The starting design is a 64-residue minibinder that lays one strand and one helix against its target, a putative quinol monooxygenase from Gammaproteobacteria. Nothing here was tested at the bench: both the structures and the changes in binding were computed, not measured.

The target's sequence: MNKVTLKGYIIVSSSDLKAIKGELARHIQLTRTEPGCLVFEVIQDSANPCRFDVYEEFVDNIAFQAHQARVKSSYWGEITAPLYGDDS

The starting binder's sequence: LSPNAIVHAELKEGGEELSITITISSLRSKLRRYREAKRRGEETEETRKVEAAIALLRSLGLPL

The binder's first strand runs alongside a strand of the target, and the two are stitched together backbone to backbone. Binder residues Ile6, His8, Glu10 and Lys12 pair with the target's Ile11, Tyr9, Lys7 and Thr5. Beside that strand, the binder's second helix covers a greasy patch. Its Leu56 rests on the target's Leu6 and Val54, and its Leu60 on the target's Ile10, Val42 and Val54. Ser59 meets the target's Phe40 and hydrogen-bonds to its Glu56, while Arg58 hydrogen-bonds to the target's Gln68. At the binder's N-terminus, Leu1 and Ser2 sit by the target's Asp16. Each variant below was compared with the baseline, meaning the best design up to that point.

Carrying Arg28→Phe + Ser59→Arg, the binder was predicted to be a much weaker one than the baseline. Arg28, on the first helix, had only brushed the target's Leu83. Ser59, on the second helix, had touched the target's Phe40 and hydrogen-bonded to its Glu56. The modelling could not place this variant reliably on the target, so its new contacts can't be read. A long, charged arginine may simply have been too large for the spot that serine filled, though the pair of mutations can't be separated. The starting design remained the baseline.

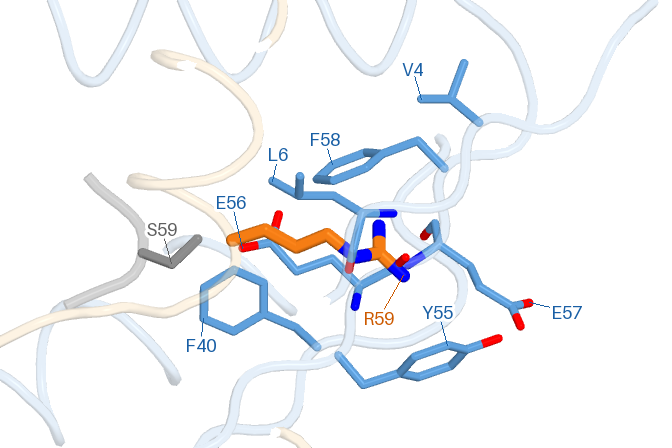
Close-up of Ser59→Arg, with the variant laid onto the earlier design's pose: the old side chain is gray, the new one orange, and the target's residues, including Phe40 and Glu56, are blue. These views use one predicted model apiece and draw its polar contacts as dashes; only those that persist from model to model count as bonds in the text.

Next came Leu11→Met + Ser59→Ala, and this binder was predicted to bind more strongly than the baseline. Residue 11 lies on the first strand, where leucine had touched the target's Leu6 and Phe64; methionine kept both and reached the target's Val4 as well. At position 59, alanine gave up the hydrogen bond to the target's Glu56 but sat against Phe40 and Val54. A small nonpolar side chain probably suits those greasy neighbors, although the gain belongs to the pair. Elsewhere, Leu56 now met the target's Ile10, and the backbone of Arg58 hydrogen-bonded to the target's His27. Met11 and Ala59 were carried forward in the new baseline.

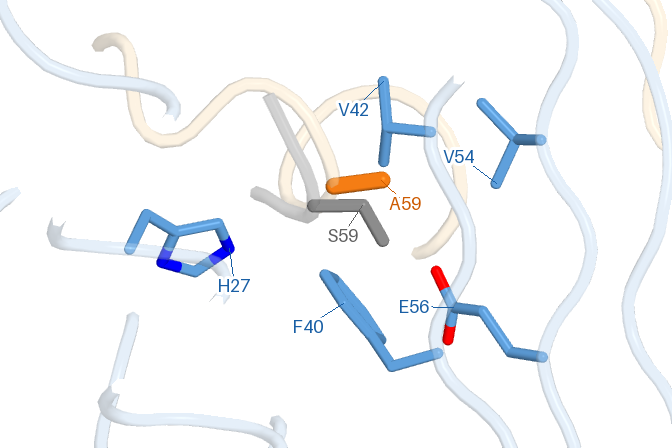
Close-up of Ser59→Ala, with the target's His27, Phe40, Val42, Val54 and Glu56.

There was reason to expect that Lys12→Arg + Glu51→Lys would make binding to the target neither stronger nor weaker. On the first strand, residue 12 pairs with the target's Thr5 through its backbone, and that pairing survived the change. On the second helix, Glu51 had hydrogen-bonded to the target's Gln65, which the new lysine only grazed. Arginine keeps lysine's positive charge, which may be why the strand position tolerated it. The baseline kept Lys12 and Glu51.

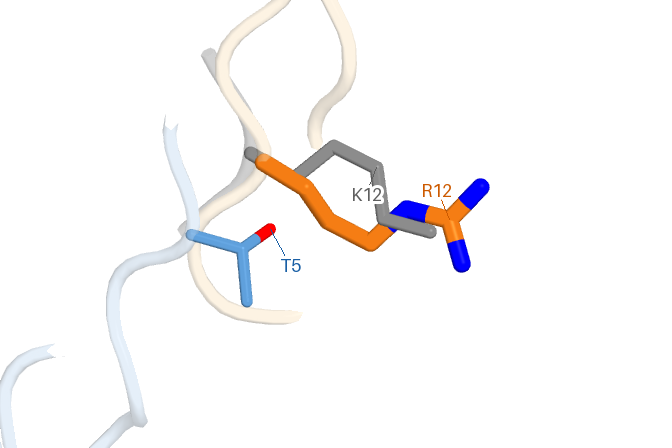
Close-up of Lys12→Arg beside the target's Thr5.

The variant Leu57→Val + Pro63→Asn came with a predicted gain in affinity. Leu57, on the second helix, had rested on the target's Ile10, and the shorter valine barely reached it. Pro63, in the C-terminal loop, had sat against the target's Tyr75; asparagine made only light contact with Tyr75, Val71 and Lys72. The mutated positions therefore lost contact, and the gains appeared elsewhere: Lys38 hydrogen-bonded to the target's Gln65, and Glu51 settled against Phe64. Those may account for the improvement, but the contacts don't show which mutation brought them. Val57 and Asn63 joined the baseline.

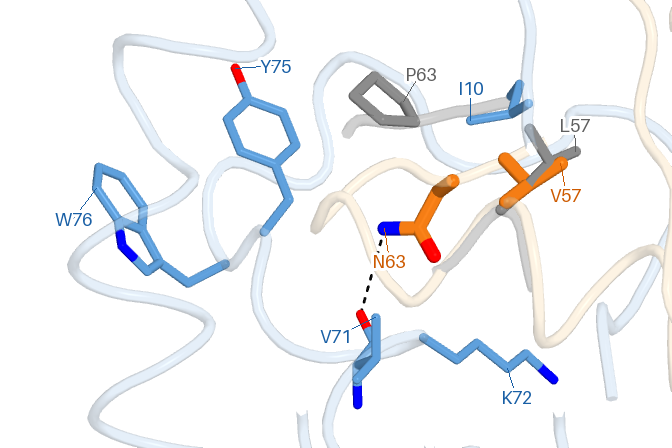
Close-up of Pro63→Asn and Leu57→Val, with the target's Ile10, Val71, Lys72, Tyr75 and Trp76.

With Lys38→Thr + Leu56→Tyr introduced into the binder, binding to the target was predicted to weaken greatly. Lys38, on the first helix, had hydrogen-bonded to the target's Gln65, and threonine made no steady contact at all. On the second helix, Leu56 had been surrounded by the target's Leu6, Gly8, Tyr9, Ile10 and Val54. Tyrosine lost Ile10 but gained hydrogen bonds to the backbone of Gly8 and Tyr9. Those did not rescue the variant, perhaps because a bulky, partly polar ring fits this greasy site poorly. Contacts from Leu1, Glu51 and Arg58 disappeared too. The baseline held on to Lys38 and Leu56.

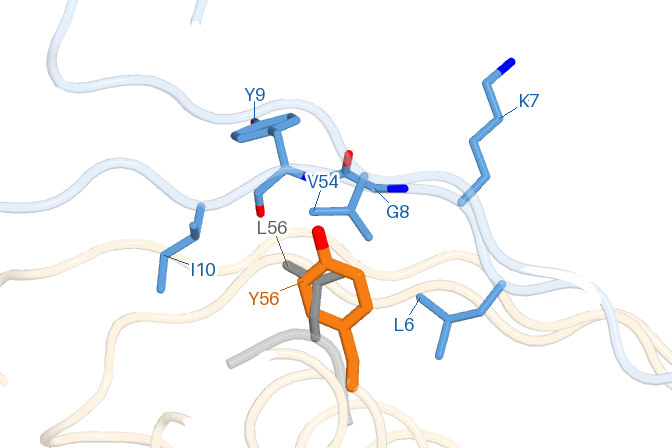
Close-up of Leu56→Tyr, with the target's Leu6, Lys7, Gly8, Tyr9, Ile10 and Val54.

Carrying Leu1→Ile + Glu13→Leu, the binder was probably a weaker binder than the baseline. Leu1, at the N-terminus, had rested on the target's Asp16, which isoleucine only skimmed. Glu13, at the end of the first strand, had touched the target's Asn2 and Val4; leucine moved to Asn61 instead. The hydrogen bond from Lys38 to the target's Gln65 was also lost. Leucine lacks glutamate's negative charge, which may matter with the target's Lys3 close by. Leu1 and Glu13 stayed in the baseline.

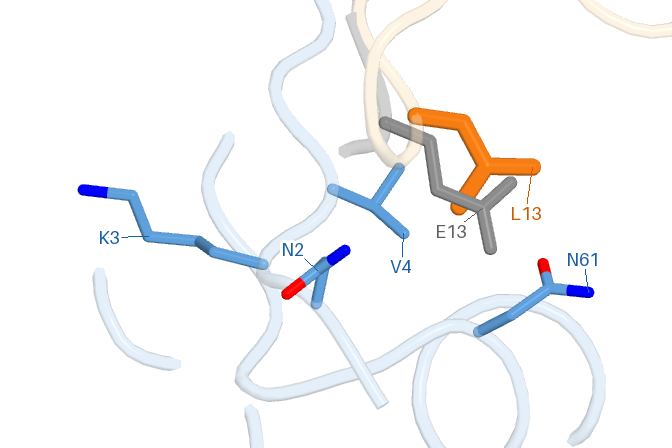
Close-up of Glu13→Leu, with the target's Asn2, Lys3, Val4 and Asn61.

Then Leu1→Phe + Gly61→Ala was evaluated, and this binder was predicted to bind far more weakly than the baseline. Phenylalanine at the N-terminus gathered more contacts than leucine had, meeting the target's Ile10, Val12, Ile20 and Thr80 in place of Asp16. Gly61, in the loop after the second helix, had brushed the target's His27; alanine brushed Trp76 and Thr80. The whole binder shifted on the target. Arg28 and Arg58 found new partners, but Lys38 and Glu51 lost their hydrogen bonds to Gln65. The large aromatic ring may have helped force that shift, though the alanine could have contributed. The baseline was unchanged.

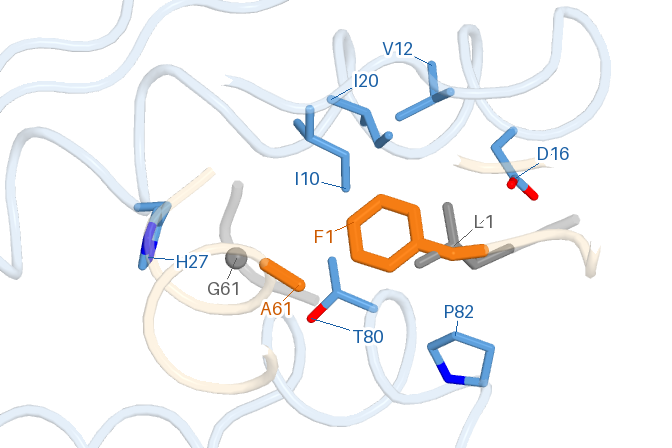
Close-up of Leu1→Phe and Gly61→Ala, with the target's Ile10, Val12, Asp16, Ile20, His27, Thr80 and Pro82.

There was reason to expect that Ala9→Ser + Leu56→Met would make binding to the target stronger. Residue 9, on the first strand, lightly touched the target's Leu6 and Lys7 before and after the change. On the second helix, methionine kept all of leucine's neighbors (the target's Leu6, Gly8, Tyr9, Ile10 and Val54) and added Lys7. Its long, flexible, nonpolar side chain probably suits this greasy site. Nearby, Ala55 gained contact with the target's Leu6, while Leu1 lost Asp16 and Ala59 lost Phe40. Ser9 and Met56 entered the baseline together, so the credit is shared.

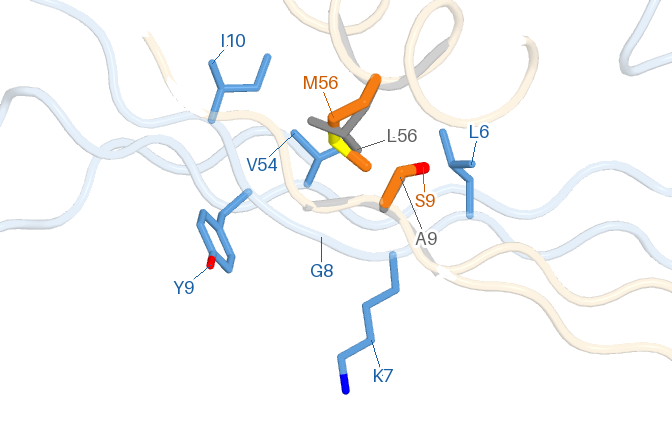
Close-up of Leu56→Met and Ala9→Ser, with the target's Leu6, Lys7, Gly8, Tyr9, Ile10 and Val54.

The variant Glu13→Asp + Ile54→Leu came with a predicted loss of affinity. Glu13 had rested on the target's Val4; aspartate, one carbon shorter, made only glancing contact with Val4, Asn2, Lys3 and Asn61. Residue 54, on the second helix, had no steady contact with the target in either form. Ala55 lost the target's Leu6, and Met56 lost Tyr9. Aspartate keeps the negative charge, so its shorter reach is the likelier problem at position 13. Glu13 and Ile54 remained in the baseline.

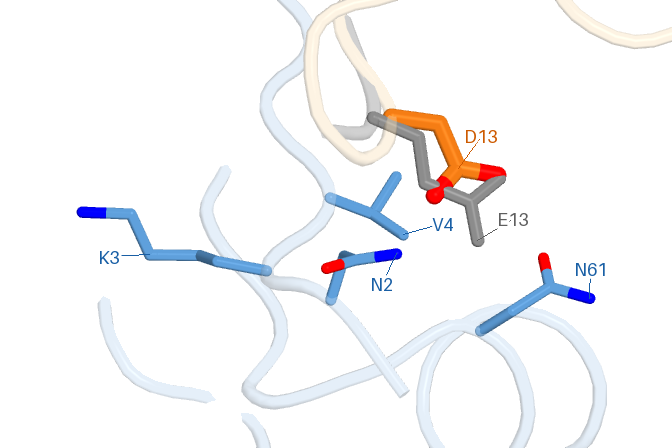
Close-up of Glu13→Asp as paired with Ile54→Leu, with the target's Asn2, Lys3, Val4 and Asn61.

If Glu13→Asp + Leu64→Val was introduced into the binder, binding to the target was expected to weaken. This time aspartate did stay against the target's Val4. Residue 64, at the C-terminus, had no steady contact before or after. Asn63 gained a side-chain hydrogen bond to the backbone of the target's Lys72 but left Tyr75, and Val7 on the first strand lost Ile10. The lost contacts fit a weaker interface, but they don't say which mutation was responsible. The baseline stayed as it was.

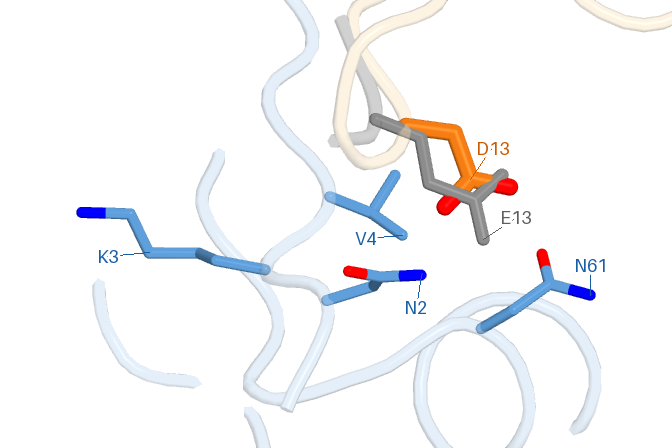
Close-up of Glu13→Asp as paired with Leu64→Val, with the target's Asn2, Lys3, Val4 and Asn61.

Carrying Ser25→Arg + Glu13→Asp, the binder was again probably weaker than the baseline. Aspartate kept its place against the target's Val4, and residue 25, on the first helix, had no steady contact as serine or as arginine. The one recorded loss was between Leu60, on the second helix, and the target's Ile20. That is thin evidence for a cause, but aspartate at position 13 had now come with a predicted loss alongside three different partners. Glu13 and Ser25 were retained.

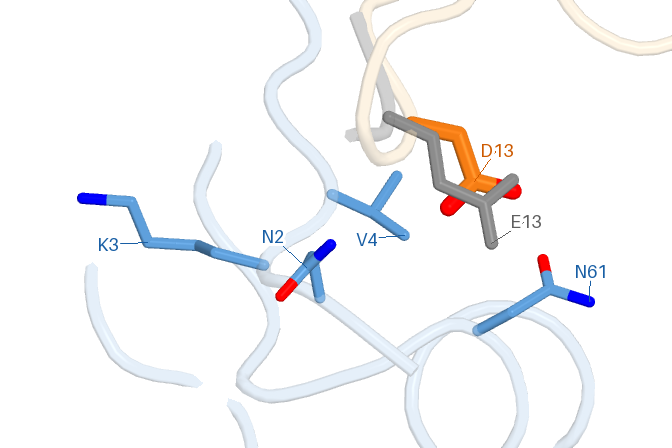
Close-up of Glu13→Asp as paired with Ser25→Arg, with the target's Asn2, Lys3, Val4 and Asn61.

The variant with Ala59→Ile + Leu64→Gln was evaluated next, and this binder was predicted to bind much more weakly than the baseline. On the second helix, isoleucine kept the backbone hydrogen bond to the target's His27 and touched Phe40 and Glu56 as well as Val54. Gln64 picked up the target's Tyr75, where leucine had touched nothing steadily. Yet Leu1 lost Val12, Ala55 lost Leu6 and Met56 lost Tyr9. The bulk of isoleucine may have crowded the helix at the expense of its neighbors. Ala59 and Leu64 remained in the baseline.

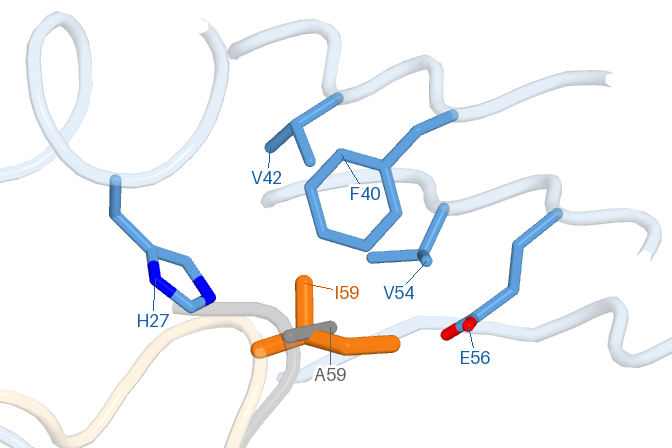
Close-up of Ala59→Ile as paired with Leu64→Gln, with the target's His27, Phe40, Val42, Val54 and Glu56.

There was reason to expect that Lys49→Ala + Asn63→Asp would make binding to the target weaker. Residue 49, on the second helix, had no steady contact with the target in either form. In the C-terminal loop, aspartate stayed against the target's Tyr75, just as asparagine had. The contacts therefore don't explain the result. Both mutations make the binder more negative, one by removing a positive charge and the other by adding a negative one, which may be relevant. The baseline kept Lys49 and Asn63.

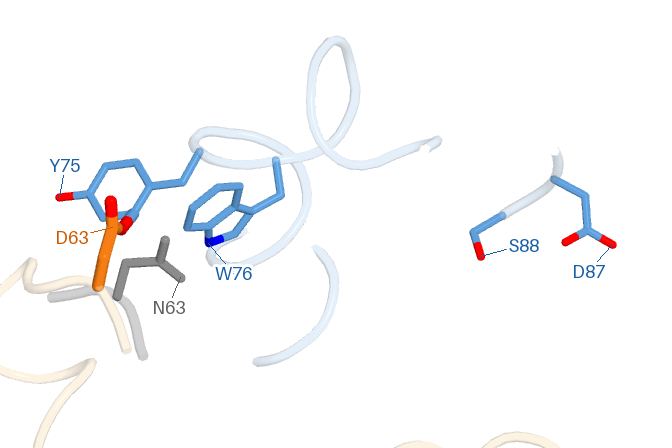
Close-up of Asn63→Asp, with the target's Tyr75, Trp76, Asp87 and Ser88.

For Met56→Ile + Asn63→Glu, the predicted change was a large loss of affinity. Isoleucine held most of methionine's contacts on the second helix but lost the target's Lys7. In the loop, glutamate left Tyr75 and only skimmed the target's Ser74. Ala59 gained Phe40 and Leu60 gained Val42, while Leu1 lost Val12. Isoleucine is branched and less flexible than methionine, so it may adapt less well to this site, but glutamate's added charge is just as open to suspicion. Met56 and Asn63 stayed.

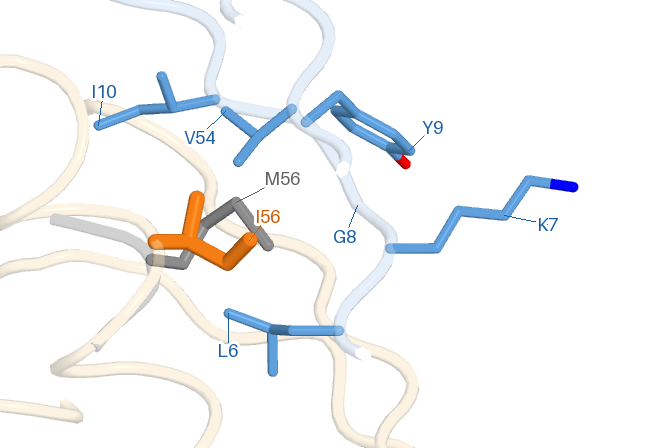
Close-up of Met56→Ile, with the target's Leu6, Lys7, Gly8, Tyr9, Ile10 and Val54.

With Thr21→Tyr + Ala59→Ile introduced into the binder, binding to the target was predicted to weaken greatly. Residue 21, on the second strand, grazed the target's Tyr9 in both forms. Isoleucine at position 59 again spread over the target's Phe40, Val54 and Glu56, but this time the backbone hydrogen bond to His27 was gone. Leu1 lost Val12 and Ala55 lost Leu6, as they had when isoleucine was paired with Gln64. The repeat strengthens the suspicion that position 59 has little room for bulk. The baseline kept Thr21 and Ala59.

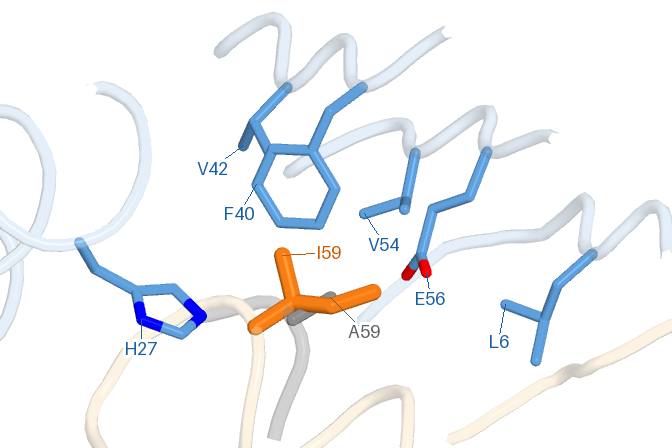
Close-up of Ala59→Ile as paired with Thr21→Tyr, with the target's Leu6, His27, Phe40, Val42, Val54 and Glu56.

Carrying Ser2→Tyr + Glu13→His, the binder was probably a weaker binder than the baseline. Ser2, near the N-terminus, had made a backbone hydrogen bond to the target's Asp16; tyrosine lost it and rested on Ser13. Histidine at position 13 touched more of the target than glutamate had, adding Asn2 and Asn61 to Val4. Arg28 gained Tyr84, while Asn63 lost Tyr75. Extra contact did not compensate, perhaps because histidine lacks glutamate's negative charge. Ser2 and Glu13 were kept.

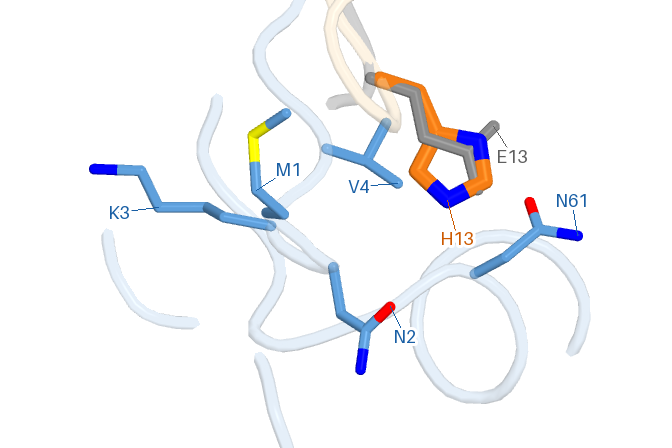
Close-up of Glu13→His, with the target's Met1, Asn2, Lys3, Val4 and Asn61.

The combination Lys12→Glu + Arg35→His was evaluated, and this binder was predicted to bind more weakly than the baseline. The backbone pairing between residue 12 and the target's Thr5 was intact. Residue 35, on the first helix, went from no steady contact to a light touch on the target's Lys72. Nothing in these contacts explains the loss. One possibility is the reversed charge at position 12, since arginine, which keeps the positive charge, had been tolerated there. Lys12 and Arg35 remained in the baseline.

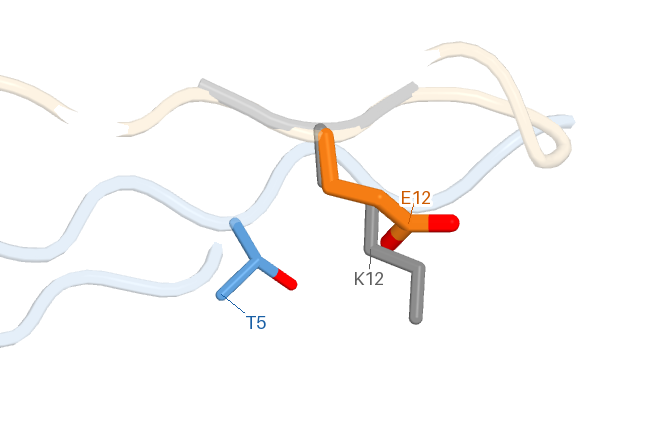
Close-up of Lys12→Glu beside the target's Thr5.

There was reason to expect that Gly14→Ile + Arg35→Val would make binding to the target much weaker. Gly14, in the loop after the first strand, had brushed the target's Asn2 and Lys3, and isoleucine sat firmly against Asn2. Residue 35 had no steady contact in either form. On the second helix, Ala59 gained the target's Phe40, but Ala55 lost Leu6 and Met56 lost Tyr9. Glycine allows a loop more freedom than a bulky, branched residue does, so the loop may have been strained. The baseline kept Gly14 and Arg35.

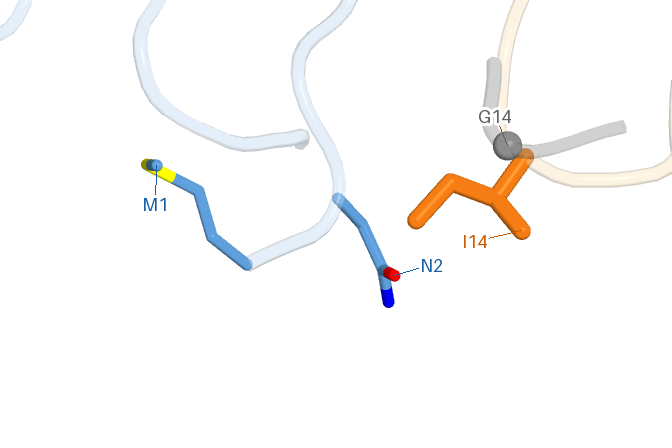
Close-up of Gly14→Ile, with the target's Met1 and Asn2.

The variant Ala52→His + Met56→Thr came with a large predicted loss of affinity. Residue 52, on the second helix, skimmed the target's Leu6 in both forms. Threonine at position 56 kept only Ile10 and Val54, giving up Leu6, Lys7, Gly8 and Tyr9. Ala55 also lost Leu6, though Leu60 gained Val42. Threonine is shorter and more polar than methionine, which probably left the greasy site poorly filled. Ala52 and Met56 were retained.

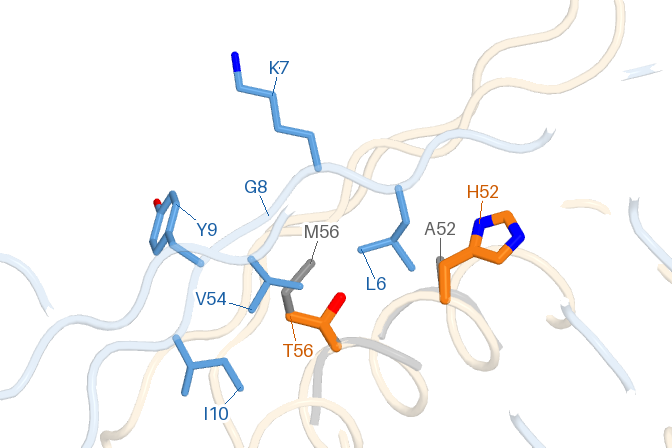
Close-up of Met56→Thr and Ala52→His, with the target's Leu6, Lys7, Gly8, Tyr9, Ile10 and Val54.

The best design overall was therefore the one carrying Ala9→Ser, Leu11→Met, Leu56→Met, Leu57→Val, Ser59→Ala and Pro63→Asn, and it was predicted to bind far more strongly than the starting design.

The best design's sequence: LSPNAIVHSEMKEGGEELSITITISSLRSKLRRYREAKRRGEETEETRKVEAAIAMVRALGLNL

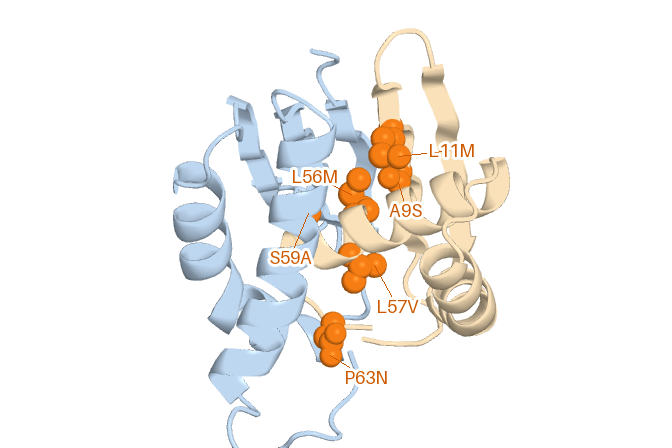
The whole complex of the best design, with the target in pale blue, the binder in pale orange, and the side chains that differ from the start shown as orange spheres.

What the predictions favor for this target is a strand that pairs with its edge and a helix that fills the greasy patch beside it. On the strand, binder residues 6, 8, 10 and 12 carry the backbone pairing. Methionine at position 11 looks suitable against the target's Val4, Leu6 and Phe64, though it arrived together with Ala59. Position 12 seems to want a positive charge. Position 13 favors glutamate: leucine, histidine and aspartate all came with predicted losses, always in company with another mutation.

On the helix, position 56 favors a long, flexible, nonpolar side chain. Methionine came with a gain, while tyrosine, isoleucine and threonine each came with large losses. Position 59 favors something small and nonpolar, with alanine doing well and arginine and isoleucine doing badly. Glu51, Arg58 and Leu60 support the helix through the target's Gln65, Gln68 and Ile10.

At the ends, the predictions favor leaving Leu1 and Ser2 alone, and keeping position 63 neutral with asparagine rather than aspartate or glutamate. What to avoid is bulk at position 59, polar or branched replacements at position 56, and negative charge at positions 12 and 63. New contacts alone are a poor guide, since several variants gained them and were still predicted to bind more weakly. Because every variant carried two mutations, these remain preferences to test, not settled rules.